# Fitting a nanobody to a DUF4170 protein

The target is a DUF4170 domain-containing protein from Alphaproteobacteria: MANSESAPGAAARELYLVFGGEVVDTQTKDYADPGKLDIRGIFASYDEALAAWRAASQQYVDNAFMKYVIVRLF

The starting binder is a nanobody: EVQLVESGGGLVQPGRSLTLSCAASGFDVSLNVVGWYRQAPGKQRELVAAIVRDNTYYADSVKGRFTISRDNAKNSIYLQMNSLRPEDTALYYCAAFIPTEPLTYWGQGTQVTVSS

Folding the sequences together gives this model.
């Protein structure tokens, strides 16, 4: 049986995932197609993740339905 | 239902190799973050390796020795462990992170023991 809880700050290093894609509503982060998410990378520092997030968001600045986020992994 | 089932652990001598496998169901390994953690007795659980699309991460302690991979047709994840050391002795867990939930799922673990 898989355990579905987030690991409490036990990871040896903070890792960040940057991803995004088209959402169904500009007021939410409900992605229209989770199978087509644009994965920008896994980053060992928040500063690197933030730079990737900014680049992705700027690429789609004219499309309110493209939403990018930074999430902490594990 | 998400399930992760690890296999391939065992007792091996230092310097030898071992391959761990993780069979996944309930999600697509090609579309999500998957990886391996390990935990030795009395120590904190540590991330060993992770992969999403073309991006990989390895802990410094295993770089150059371990390789994470996946087989999309079998919906499975692997950890090739070369040049094993006694310090690699741990319970190894397969893990998945589904970004849109977001939640982390864990397997039950497979024991790797590196000893003379």
């Amino acid at each position: 049986m898989a355990n579905s809880e987030s690991a409490p700050g036990a990871a040896a290093r903070e890792l960040y995932l940057v991803f995004g894609g088209e959402v169904v509503d500009t007021q939410t982060k409900d992605y229209a197609d989770p199978g087509k998410l644009d994965i920008r990378g896994i980053f060992a520092s928040y500063d690197e993740a933030l730079a990737a997030w900014r680049a992705a968001s700027q690429q789609y600045v004219d499309n309110a339905f493209m939403k990018y986020v930074i999430v902490r992994l594990f | 239902e998400v399930q992760l089932v690890e296999s391939g652990g065992g007792l091996v001598q230092p310097g030898r190799s071992l391959t761990l496998s993780c069979a996944a169901s309930g999600f697509d390994v090609s579309l999500n973050v998957v990886g391996w953690y390990r935990q030795a007795p009395g120590k904190q659980r540590e991330l060993v390796a992770a992969i999403v699309r073309d991006n990989t991460y390895y802990a410094d302690s295993v770089k150059g020795r371990f390789t994470i991979s996946r087989d999309n047709a079998k919906n499975s994840i692997y950890l090739q462990m070369n040049s094993l050391r006694p310090e690699d002795t741990a319970l190894y867990y397969c893990a998945a992170f589904i970004p849109t939930e977001p939640l982390t799922y864990w397997g039950q673990g497979t024991q790797v023991t590196v000893s003379s």

The site is a largely hydrophobic set of target strands and loops. The binder's CDR2 loop lies against target I39 and I42, CDR3 reaches L17 and F19, and CDR1, CDR3 and the framework meet around target F74. Residues are numbered sequentially along each chain, not by an antibody scheme.

Every structure and change in binding here is computed, and none is confirmed by measurement. Each variant is built on the current lead and compared with it, beginning with the starting binder.

## CDR2 and its neighbours

Suppose we are deciding whether to order Y57→I: is it predicted to bind better or worse than the current lead? Neither, it is about the same. In CDR2, tyrosine rests against target L15, while isoleucine keeps that contact and adds I42 and A44. Touching more residues need not improve a design, and Y57 stays.

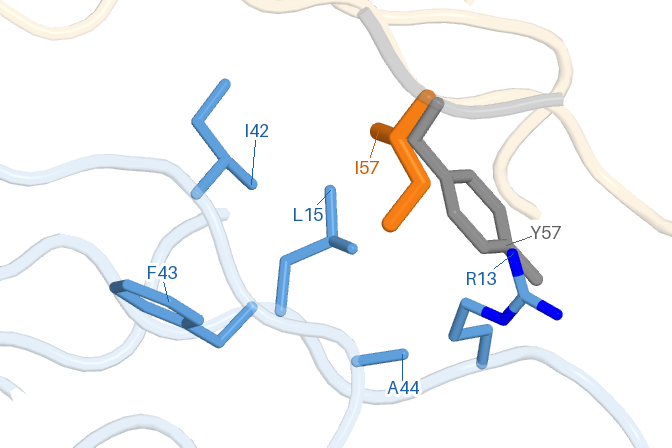
Y57→I, with the old side chain gray, the new one orange, and target R13, L15, I42, F43 and A44 blue. Only one of the repeated predictions is pictured each time, with dashes for its possible hydrogen bonds; the text follows the consensus of the predictions, so the two can differ.

Do L31→I, A50→D, Y57→D and Y105→F together weaken or strengthen the association? They weaken it greatly in the prediction, and the binder can no longer be placed reliably. Binder L31 only grazes the target and Y105 has no steady partner, but A50 lies near target I42 and F74, and Y57 meets L15. Burying aspartates among such oily neighbours is a plausible cost, though no edit is isolated.

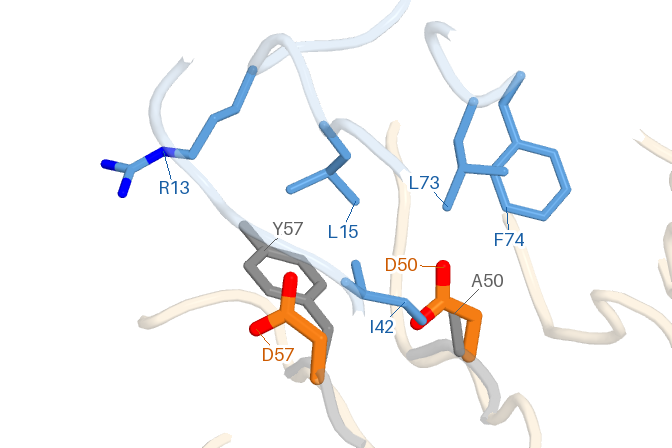
Y57→D and A50→D laid onto the earlier pose, near target L15, I42 and F74.

Is V52→L enhancing, neutral or detrimental for predicted affinity? Detrimental. This CDR2 valine sits against target I39 and I42, and with leucine the binder's placement becomes uncertain. With the surrounding residues unchanged, the longer side chain may be awkward to accommodate.

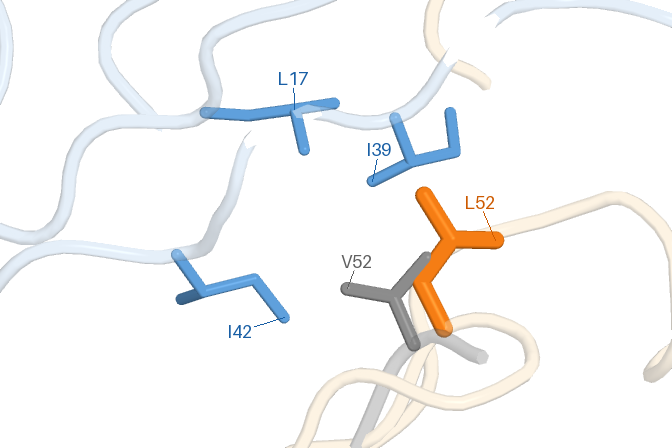
V52→L beside target L17, I39 and I42.

How is modelled binding affected by L31→K? Negatively. The CDR1 leucine only brushes target G35, yet the lysine variant has no dependable bound arrangement. So faint a contact does little to explain the loss, and the starting binder remains the current lead.

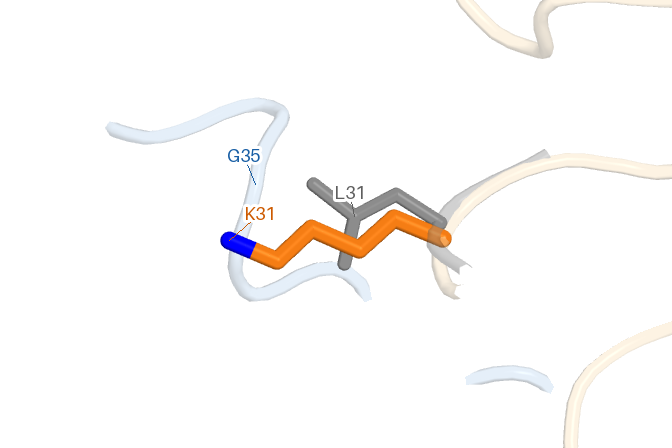
L31→K near target G35.

## Around target L15, L17 and F74

Should we expect F97→T to bind better or worse? About the same. The CDR3 ring lies against target L17, V71 and L73, whereas threonine merely skims F74. Binder T100 picks up target F19, which may offset the lost packing. The edit is not kept.

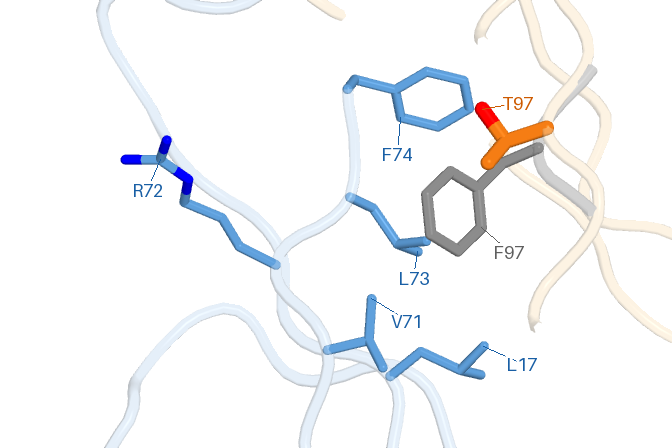
F97→T with target L17, V71, L73 and F74.

Does A95→E weaken or strengthen the computed association? It does neither. Alanine at the base of CDR3 touches target F74, and glutamate makes only a glancing contact there. The contacts do not show why the charge is tolerated, and A95 stays.

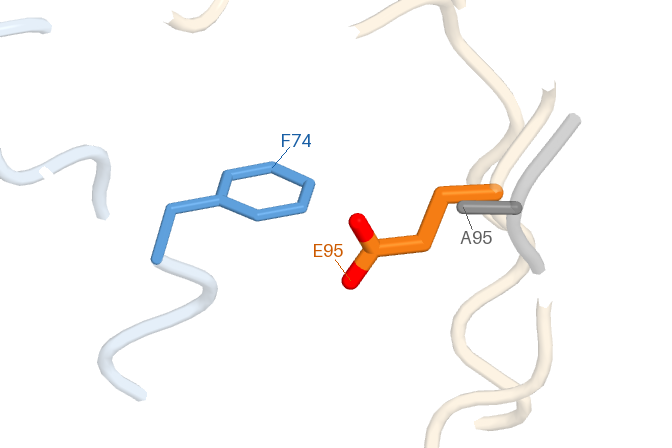
A95→E next to target F74.

How would you classify the effect of V33→F on predicted affinity? It is detrimental. From CDR1, valine nestles among target L17, L73 and F74, and phenylalanine leaves the binder without a convincing placement. The ring is probably too large for that space.

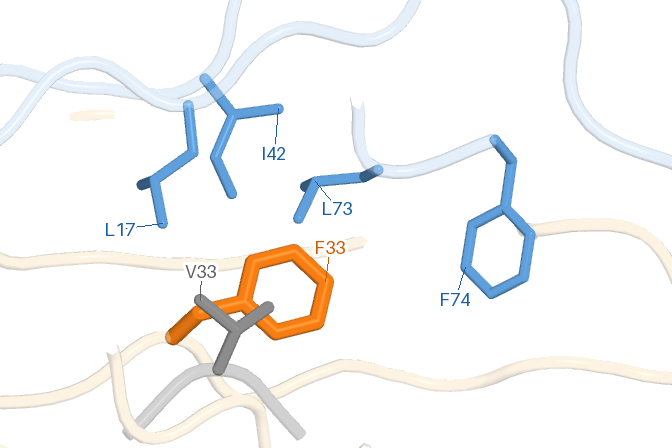
V33→F among target L17, I42, L73 and F74.

How is predicted binding affected by Y57→L? It isn't, really. This CDR2 position trades target L15 for I42, F43 and A44. One hydrophobic contact patch seems about as useful as the other, so the current lead stands.

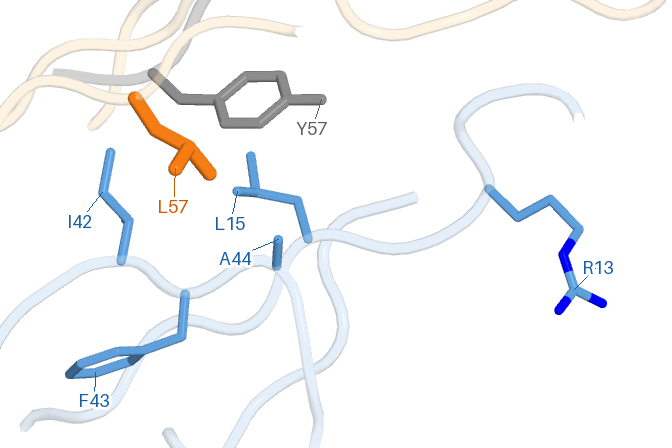
Y57→L alongside target L15, I42, F43 and A44.

Would V33→L bind better or worse? Worse; predicted binding drops. Valine's fit against target L17, L73 and F74 again gives way to an uncertain pose. Leucine and phenylalanine are both hydrophobic, so their shared result suggests a limit on size or shape. V33 stays.

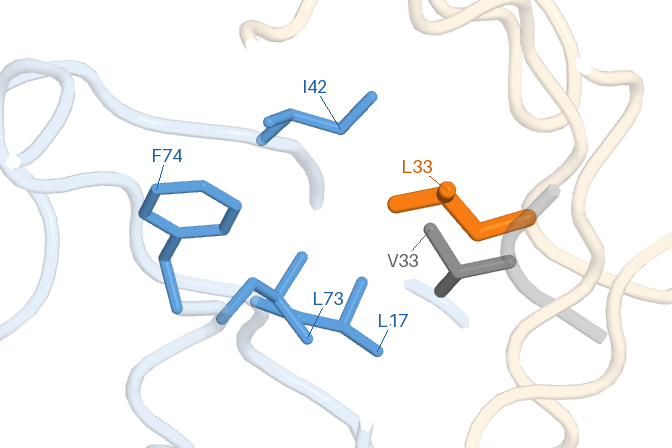
V33→L among target L17, I42, L73 and F74.

## The CDR loops across target F19 and I42

Do V52→L, Y57→L, T100→L and L103→E weaken or strengthen the modelled association? Together they do neither. Binder L52 adds target G41 to I39 and I42, and L57 moves from L15 to I42, F43 and A44. In CDR3, L100 extends beyond target L37 to F19, Y31 and P34, while position 103 still has no regular partner.

The pose shifts, bringing binder V33 to target I42 and A50 to L15. However, binder R53 loses its hydrogen bond to the target L37 backbone, N55 leaves G41, and P99 leaves L17. Gains and losses may cancel, and the variant is set aside.

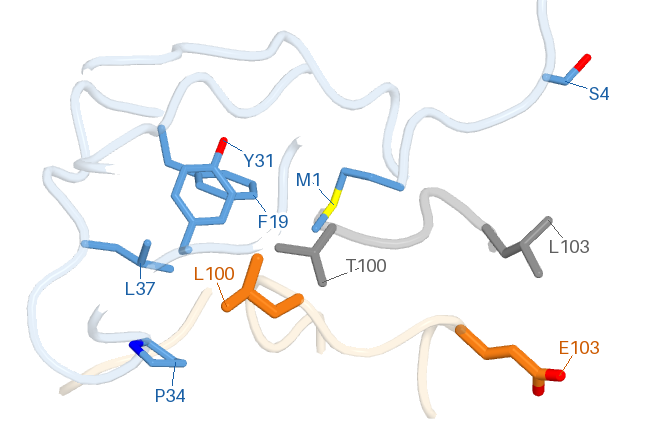
T100→L and L103→E with target residues including F19, Y31, P34 and L37.

Is the combination of V52→L, N55→Q, Y57→I and P99→F enhancing, neutral or detrimental? It enhances predicted affinity and becomes the current lead. In CDR3, F99 keeps proline's partners, target L17 and F19, and its broad ring also reaches L37 and I39. In CDR2, L52 adds target G41, Q55 exchanges G41 for packing and a backbone hydrogen bond at I42, and I57 adds I42, F43 and A44.

The binder shifts as well: V33 gains target I42, L47 gains R13 and A50 gains L15, while R53 gives up its bond to L37 and F97 leaves V71. No single edit can take the credit. Notice that L52, unfavourable alone, is accommodated in both combinations that shift the pose.

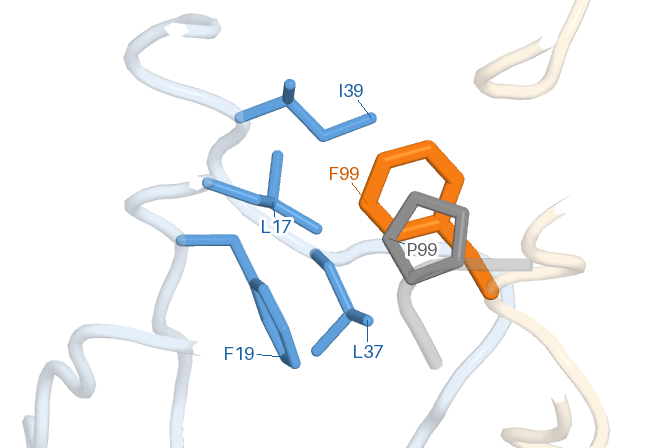
P99→F, with the old binder laid onto the new pose, beside target L17, F19, L37 and I39.

What does D28→A do to computed binding? Very little. Neither side chain at this CDR1 position holds a steady target contact, which probably explains the indifference. Binder F97 picks up target F74 without evident benefit, and D28 stays.

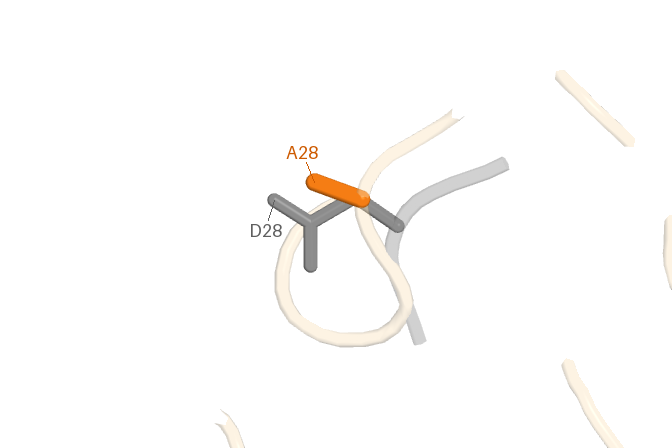
D28→A, with no target residue close enough to draw.

Would a variant with V33→K, I51→V, L52→V and A59→V bind better or worse? Far worse; predicted binding drops sharply, and no trustworthy pose emerges. Binder I51 and A59 have little or no target contact, but V33 meets target L17, I42 and L73, and L52 covers I39, G41 and I42. A long, charged lysine in valine's hydrophobic niche is the likeliest culprit, though the other edits may contribute. None is kept.

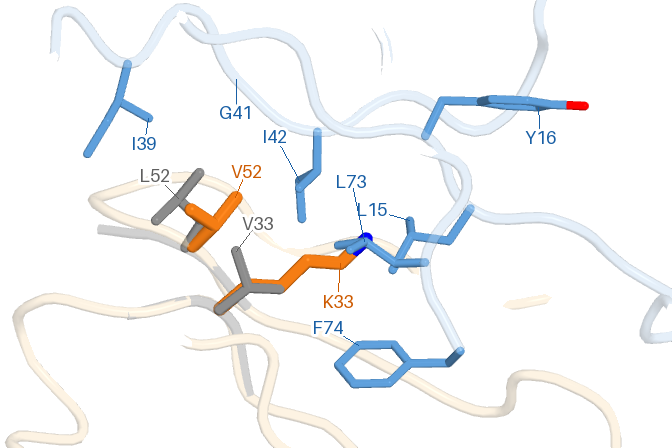
V33→K and L52→V laid onto the earlier pose, near target I39, G41, I42 and L73.

## CDR3 and its surroundings

Does F97→Q weaken or strengthen the predicted association? It weakens it greatly and is dropped. The ring now lies against target L17, F19 and L73, and polar glutamine leaves the binder with no settled position. Threonine is tolerated here in the starting binder, so either the shifted interface relies more on the ring, or glutamine suits this spot less well than threonine.

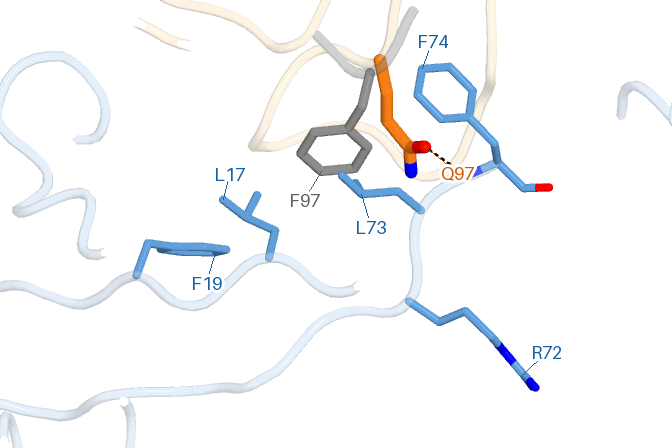
F97→Q with target L17, F19, L73 and F74.

Where does P102→L fall: enhancing, neutral or detrimental? Enhancing, by the prediction, and it joins the current lead. Proline has no lasting target contact, whereas leucine reaches target F19, and binder F97 gains target F74. Covering more of the F19 ring is a likely benefit, although removing proline may also let the loop adjust.

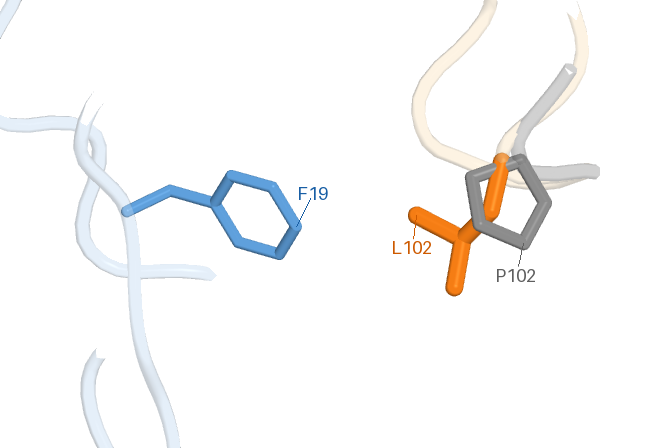
P102→L beside target F19.

How is expected binding affected by T104→E? Positively, so this edit is carried forward too. Glutamate keeps threonine's contact with target F74 and adds a hydrogen bond to that residue's backbone. The longer polar side chain may anchor this edge well enough to outweigh the losses, as binder V33 leaves target L17 and F74, and binder F97 also leaves F74.

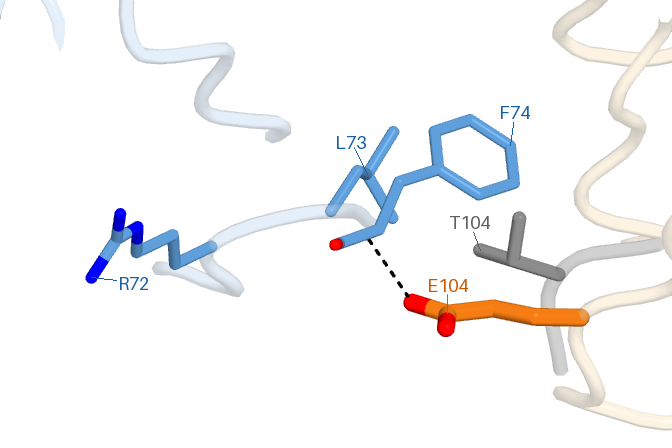
T104→E near target R72, L73 and F74.

Do V33→T, A50→P, R53→K and F99→L weaken or strengthen the association? They weaken it greatly in the model. Binder T33 only skims target I42 and L73, where valine sits firmly. K53 still touches target I39 but lacks the backbone hydrogen bond that arginine now makes there, and L99 loses target L17.

Binder P50 adds target I42, and the pose shifts, making some contacts and breaking others, including binder I57 with target F43. Thinner central packing and the missing bond plausibly explain the drop, but the edits cannot be judged separately. All are discarded.

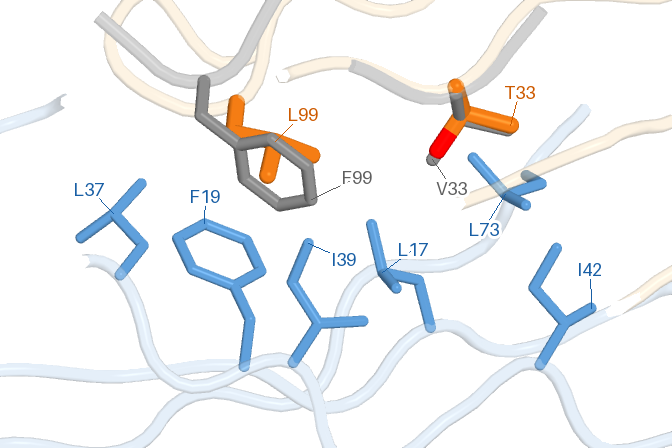
F99→L and V33→T, with the old binder laid onto the new pose, among target L17, F19, L37, I39, I42 and L73.

Is F99→R enhancing, neutral or detrimental for computed affinity? Detrimental. Phenylalanine spans target L17, F19, L37 and I39, while arginine retains only I39. A flexible, charged side chain seems a poor cover for this hydrophobic patch, even though binder V33 regains target L17. F99 stays.

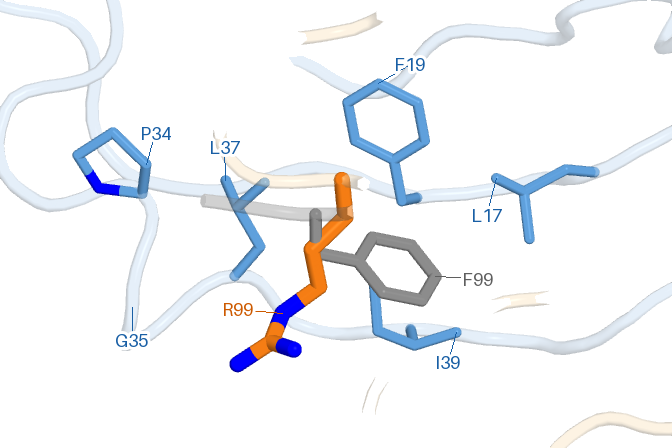
F99→R with target L17, F19, L37 and I39.

## The whole interface

The best design overall carries V52→L, N55→Q, Y57→I, P99→F, P102→L and T104→E. It is predicted to bind far better than the starting binder, with moderate confidence in the modelled interface.

Its sequence is: EVQLVESGGGLVQPGRSLTLSCAASGFDVSLNVVGWYRQAPGKQRELVAAILRDQTIYADSVKGRFTISRDNAKNSIYLQMNSLRPEDTALYYCAAFIFTELLEYWGQGTQVTVSS

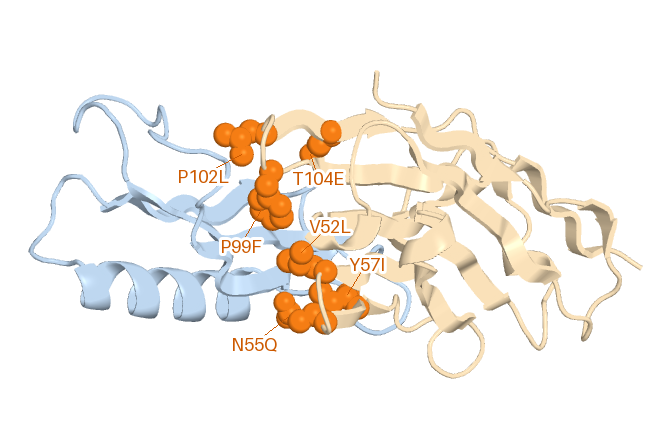
The final complex, with the target pale blue, the binder pale orange and the side chains that differ from the start as orange spheres.

So what does this target want from a binder? The predictions favor hydrophobic cover for target L17, F19, L37, I39 and L73, supplied by aromatic binder residues at 97 and 99, with leucine at 102 beside them. Along target G41 to A44, they favor binder L52, Q55 and I57, a set whose benefit is seen only together with F99.

They also favor polar side chains that reach the target's backbone: binder R53 to I39, Q55 to I42 and E104 to F74. Only the last is supported by a single edit. Binder Y37, A95 and W106 surround target F74, while L47 and A50 cover target L15.

At binder position 33, the predictions favor a compact valine over bulkier side chains. They argue against lysine at 31, arginine at 99 and glutamine at 97, and, less directly, against charges at 33, 50 and 57. Position 52 adds a caution: the same edit can fare differently as its neighbours change, so judge each one in the design that will carry it.